Side-chain swaps in a nanobody modelled against EngB

The starting design was a 115-residue nanobody (VHH) docked against a largely helical face of the probable bacterial GTP-binding protein EngB. All structures and binding effects described here were predicted by models, and none was measured in an experiment. Residues are numbered sequentially along each chain, without an antibody numbering scheme.

Target sequence: MDQTNTDKPINLNSARFLVSAHYKRDWPEPTRSELAFAGRSNVGKSSAINAITRRRGLAKTSKTPGRTQQIVFFELDCGHRLVDLPGYGFAKVPLDIRRHWERIISDYLANRETLRALILPMDARRPLTPLDRQMLDWSAAANLAVHILLTKSDKLSRNQAARALLSVRRELADVPRTTVQLFSAQTRTGVDEASKAIIGFLEAE

Starting nanobody: QVQLVESGGGLVQAGGSLRLSCAASGFTSSLGFMYWYRQAPGKEREWVAAIGGYSGSTEYADSVKGRFTISRDNAKNTVYLQMNSLKPEDTAVYYCYVVFGGEYWGQGTQVTVSA

All three binder loops reached the target. In CDR1, S29 hydrogen-bonded to the backbone of target A141, F33 lay against target Q134 and D137, and Y35 hydrogen-bonded to target E102 and Q134. In CDR2, G53, Y54 and S55 hydrogen-bonded to target D137, with Y54 also touching target A140 and P176, and S55 and S57 touching target R133. In CDR3, V99 met target R103 and W138, F100 rested on target S106, L109, A110, W138, A141 and A142, and E103 formed a salt bridge with target R103.

Each mutant carried one swap in the binder and was compared with the current lead, initially the starting design.

Mutant 1. G52→P replaced a CDR2 glycine that only grazed target D137. Predicted binding was essentially unchanged relative to the current lead, which was retained. The proline made no stable contact, and the binder shifted. Binder F33, Y35 and W47 picked up target E102, R99 and L95, respectively, while F33 left target D137 and the hydrogen bonds from S29 to target A141 and Y35 to target Q134 disappeared. Gains and losses apparently cancelled.

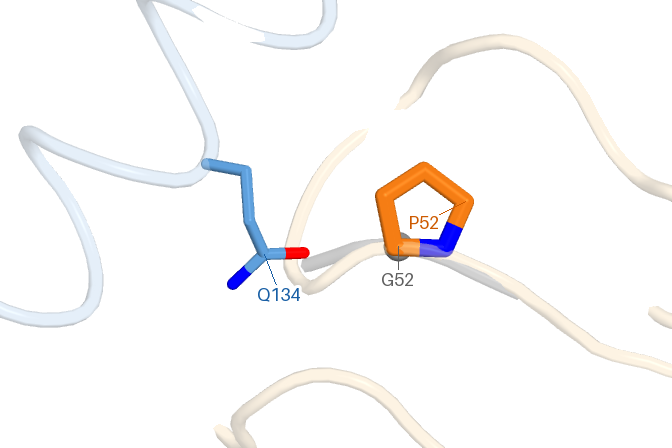
G52→P near target Q134, with the old binder laid onto the new pose; in the close-ups, the old side chain is gray, the new one orange and target residues blue. The close-ups each come from a single predicted structure, whose polar contacts are dashed; the text counts only contacts that most of the models share.

Mutant 2. F33→L exchanged the CDR1 ring lying on target Q134 and D137 for an aliphatic side chain. With this swap in place, the binder was predicted to roughly match the current lead, and it was not adopted. Leucine stayed on target Q134 and traded D137 for W138, suggesting that nonpolar bulk can serve here without an aromatic ring.

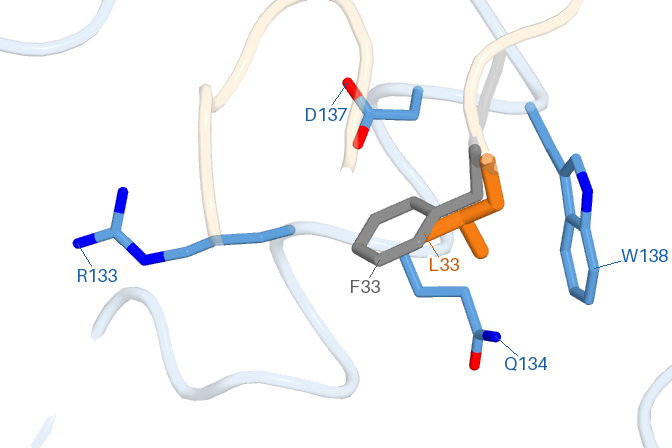
F33→L with target R133, Q134, D137 and W138.

Mutant 3. Y54→P altered a CDR2 residue that touched target A140 and P176 and hydrogen-bonded through its backbone to target D137. The predicted effect on binding was strongly negative, and tyrosine was kept. The mutant could not be placed reliably on the target. Proline has neither a backbone NH to donate nor a large ring to cover the nonpolar patch, and either loss could have contributed.

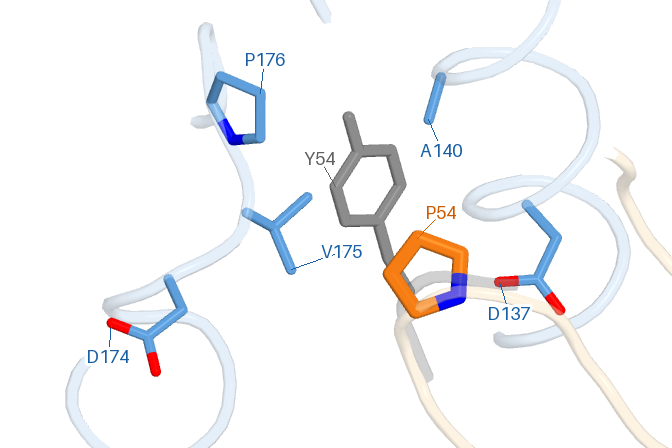
Y54→P with target D137, A140, D174, V175 and P176.

Mutant 4. V99→T changed a CDR3 valine that rested on target R103 and made a backbone hydrogen bond to target W138. The model called binding weakened relative to the current lead, and the swap was dropped. No dependable pose emerged. Threonine has nearly the shape of valine, so the likely cost was placing a hydroxyl where a methyl group had served.

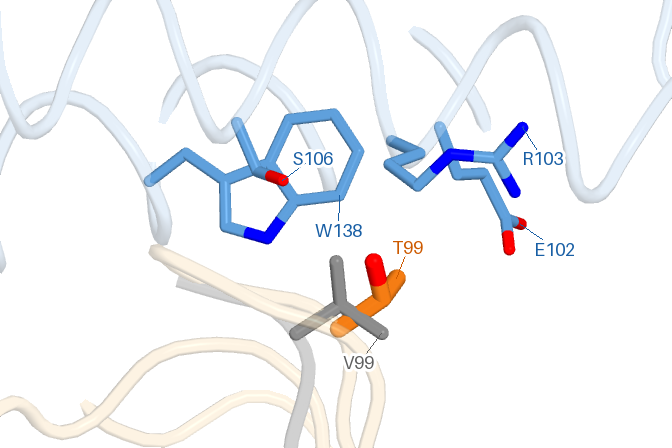
V99→T with target E102, R103, S106 and W138.

Mutant 5. E103→N replaced the CDR3 glutamate that lay against target R103 and formed a salt bridge with it. The resulting binder was predicted to underperform the current lead and was set aside. Its placement was uncertain. Asparagine is shorter and uncharged, and probably could not replace the attraction between carboxylate and arginine.

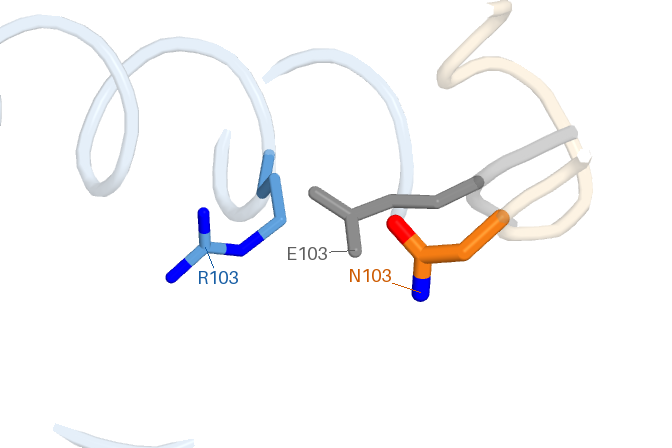
E103→N on the binder, beside target R103.

Mutant 6. S29→D changed the CDR1 serine that hydrogen-bonded to the backbone of target A141. The computed effect on binding was markedly negative, so serine stayed. The model found no convincing pose. Aspartate cannot ordinarily donate a hydrogen bond as a hydroxyl does, and its charge may have been unwelcome near the target's backbone carbonyls.

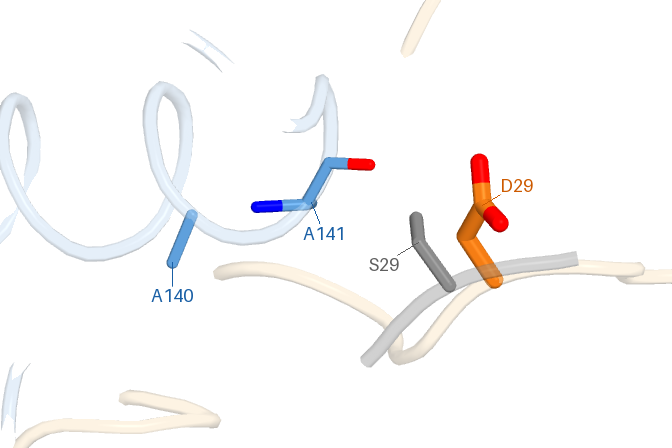
S29→D with target A140 and A141.

Mutant 7. G53→Y added an aromatic side chain to a CDR2 glycine whose backbone hydrogen-bonded to target D137. Predicted binding improved, and this mutant became the current lead. The tyrosine itself only brushed target D137. Elsewhere, binder E103 gained a salt bridge with target R99, and binder S29 lost its bond to target A141. The benefit may have been indirect, perhaps through a less flexible loop, since the new side chain's contacts did not account for it.

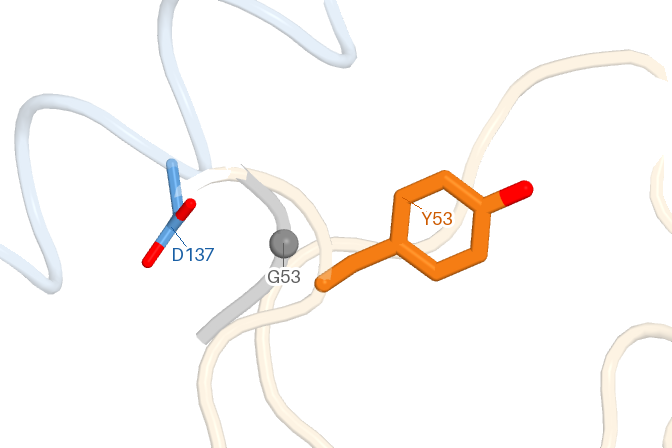
G53→Y beside target D137.

Mutant 8. F33→I put a β-branched side chain in place of the CDR1 phenylalanine, which still lay on target Q134 and D137. In the model, the binder performed about as well as the current lead, and phenylalanine was retained. Like leucine before it, isoleucine touched target Q134 and W138, again consistent with a site that accepts several nonpolar shapes.

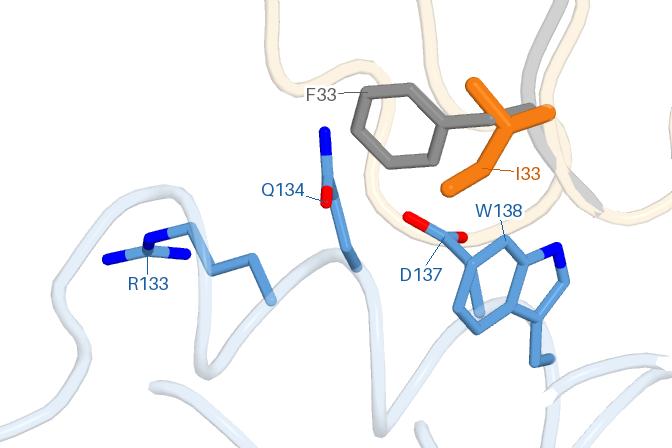
F33→I with target R133, Q134, D137 and W138.

Mutant 9. G52→N introduced a polar amide at the CDR2 glycine that lightly touched target D137. The effect on predicted binding was strongly negative, and the swap was rejected. No reliable pose was obtained. Proline had been tolerated here only alongside a shift of the binder, so space may be tight, and asparagine may have found no comparable arrangement.

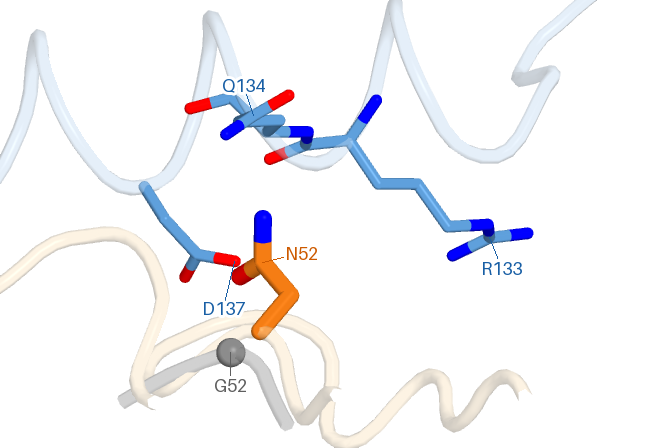
G52→N laid onto the earlier design's pose, with target R133, Q134 and D137.

Mutant 10. S55→T added a methyl group to the CDR2 serine that hydrogen-bonded to target D137 through both backbone and side chain. Binding was predicted to be greatly improved, and the mutant, now carrying G53→Y/S55→T, became the current lead. Threonine preserved the hydrogen bonding and also nestled against target R133 and D137. The methyl probably filled a small gap while helping to hold the hydroxyl toward the carboxylate.

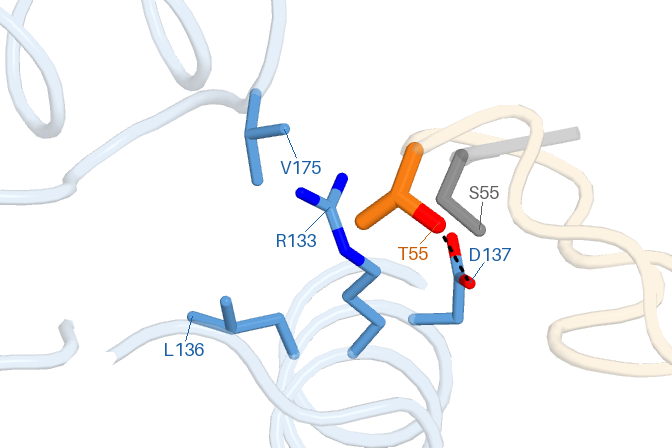
S55→T with target R133, L136, D137 and V175.

Mutant 11. T58→I changed a CDR2 threonine that had no persistent contact with the target. With isoleucine in place, the binder was predicted to be on a par with the current lead, and the swap was not carried forward. The new side chain also stayed clear of the target, which likely explains why its greater hydrophobicity mattered little.

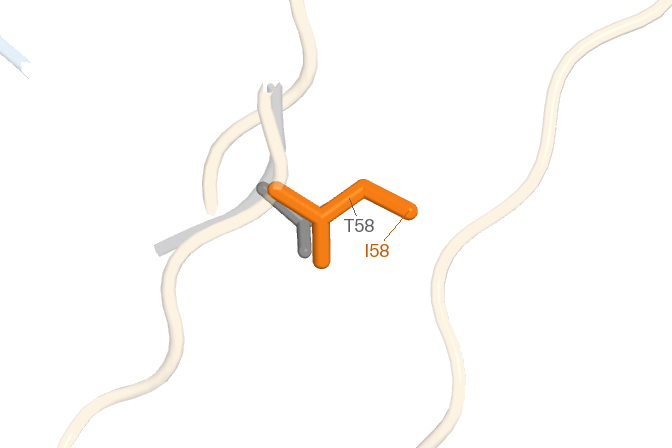
T58→I, with no target residue near enough to be drawn.

Mutant 12. F33→I was tried again, now alongside binder T55, with the phenylalanine still against target Q134 and D137. The modelled effect on binding was about neutral, and the current lead stood. This time isoleucine touched target D137 as well as Q134 and W138. The wider contact brought no evident advantage, suggesting that phenylalanine already filled the site adequately.

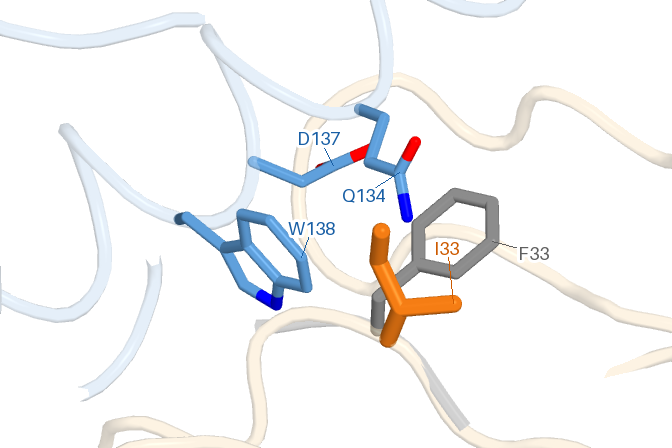
F33→I with target Q134, D137 and W138.

Mutant 13. Y53→F removed the hydroxyl from the CDR2 tyrosine that skimmed target D137. The model called binding improved, and this mutant, with F53 and T55, became the current lead. Phenylalanine made the same marginal contact, so the contacts did not explain the gain. One possibility is that the ring shaped the loop while the hydroxyl had lacked a useful partner.

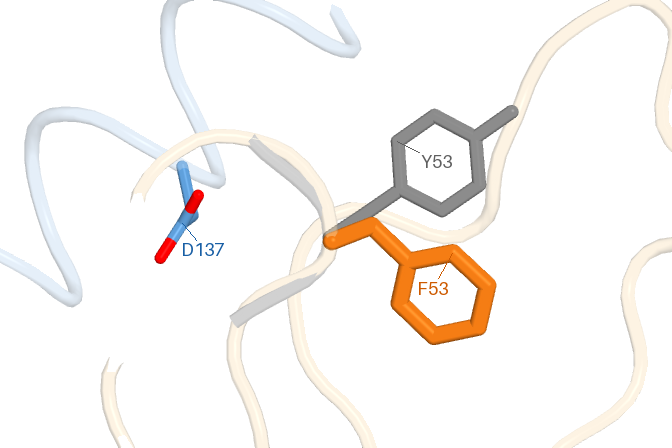
Y53→F beside target D137.

Mutant 14. V99→L lengthened the CDR3 valine, which by then touched target E102 and R103 and retained its backbone hydrogen bond to target W138. The binder was predicted to fall short of the current lead, so valine remained. Leucine kept those interactions and also pressed against target W138, while binder Y37 gained a hydrogen bond to target R99. The added contacts did not explain the decline. Together with the threonine result, it suggested a preference for a side chain that is both compact and nonpolar.

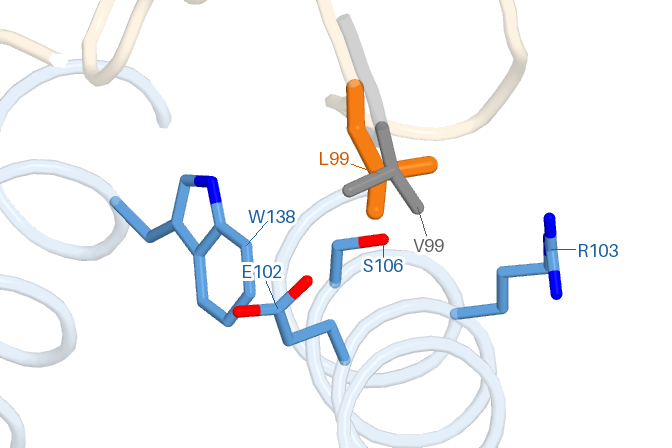
V99→L on the binder, with target E102, R103, S106 and W138.

Mutant 15. T55→S took the methyl from the CDR2 threonine that sat against target R133 and D137 and hydrogen-bonded to the latter. The predicted effect on binding was strongly negative, and threonine was kept. Serine maintained the hydrogen bonds but lost the close packing, and binder Y54 lost contact with target A141. This mirrored mutant 10 and supported the inference that the methyl helped seat the loop.

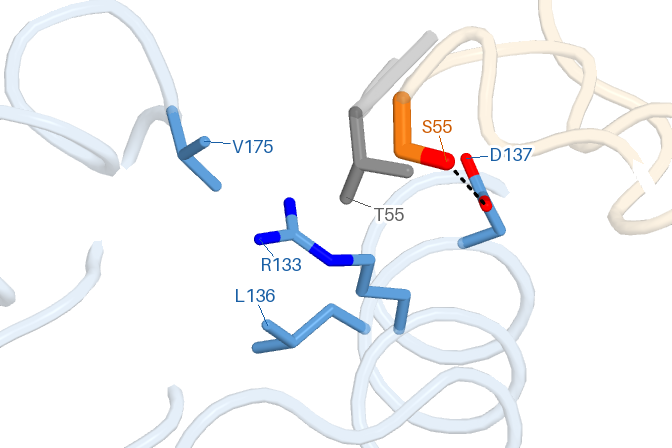
T55→S with target R133, L136, D137 and V175.

Mutant 16. T55→G removed the entire side chain from the same threonine, wedged against target R133 and D137. Computed binding was greatly weakened relative to the current lead, which was retained. The mutant had no trustworthy pose. Glycine offers neither hydroxyl nor methyl, and its flexibility may also have loosened the loop's hold on target D137.

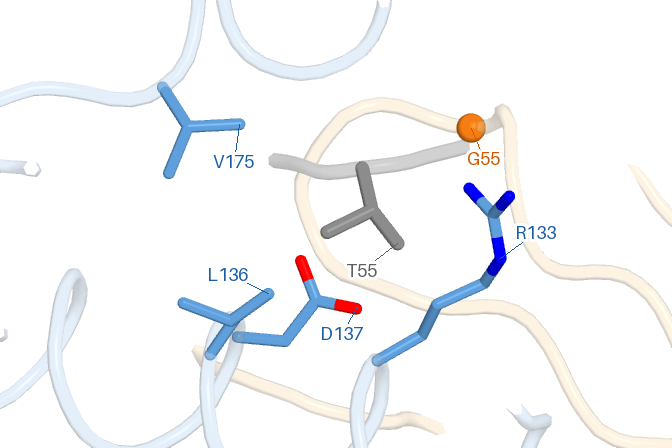
T55→G laid onto the earlier design's pose, with target R133, L136, D137 and V175.

Mutant 17. G32→W placed a bulky indole at a CDR1 glycine in slight contact with target D137 and A141. This binder was predicted to underperform the current lead by a wide margin and was discarded. Tryptophan settled on target A141, and binder F100 gained contact with target S106. However, binder S29 and Y54 lost their interactions with target A141, and binder G101 lost a backbone hydrogen bond to target N111. The indole probably crowded out its neighbours.

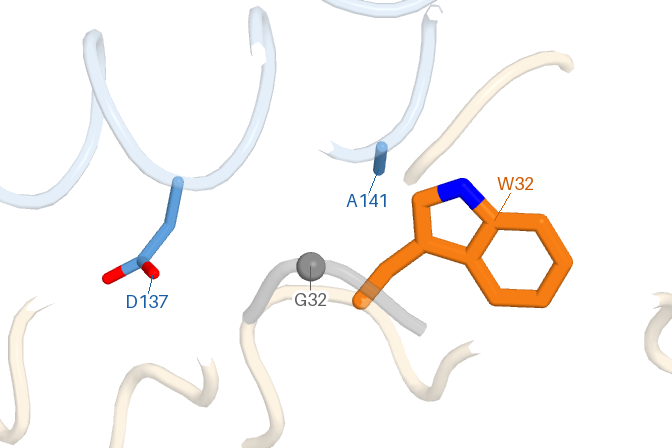
G32→W with target D137 and A141.

The best design overall was mutant 13, which differed from the start by G53→F/S55→T. It was predicted to bind far better than the starting design, and its interface was modelled with confidence.

Final nanobody: QVQLVESGGGLVQAGGSLRLSCAASGFTSSLGFMYWYRQAPGKEREWVAAIGFYTGSTEYADSVKGRFTISRDNAKNTVYLQMNSLKPEDTAVYYCYVVFGGEYWGQGTQVTVSA

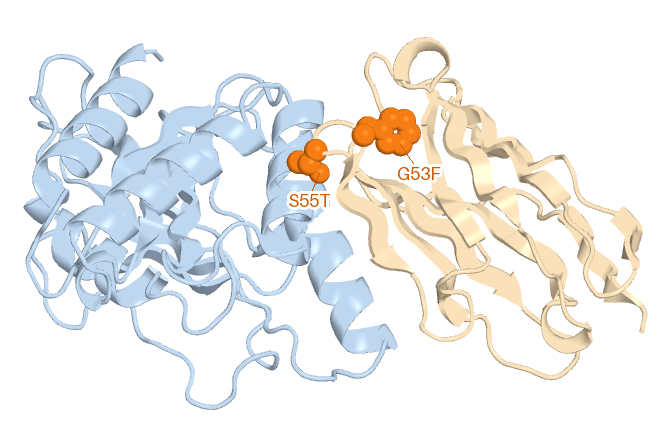
The final complex, with the target pale blue, the binder pale orange and the side chains that differ from the start shown as orange spheres.

The predictions favored a binder that gripped target D137 through CDR2. Binder position 55 called for threonine, combining hydrogen bonds to target D137 with a methyl near target R133. Binder Y54 added a backbone hydrogen bond to the same aspartate and covered target A140, A141 and P176. At binder position 53, phenylalanine was preferred to tyrosine, and tyrosine to glycine, despite little direct contact.

In CDR3, the predictions favored compact, nonpolar valine at binder position 99 and an acidic residue at 103, facing target R99 and R103. Serine was preferred to aspartate at binder position 29, beside target A141. Binder F100, on target A110, W138, A141 and A142, and binder Y35, bonded to target E102 and Q134, also carried the interface but were never varied. Binder position 33 accepted phenylalanine, leucine or isoleucine, and position 58 accepted threonine or isoleucine.

The binder changes that the predictions disfavored were tryptophan at 32, asparagine at 52, proline at 54, anything smaller than threonine at 55, a negative charge at 29, a polar or longer side chain at 99, and loss of the charge at 103.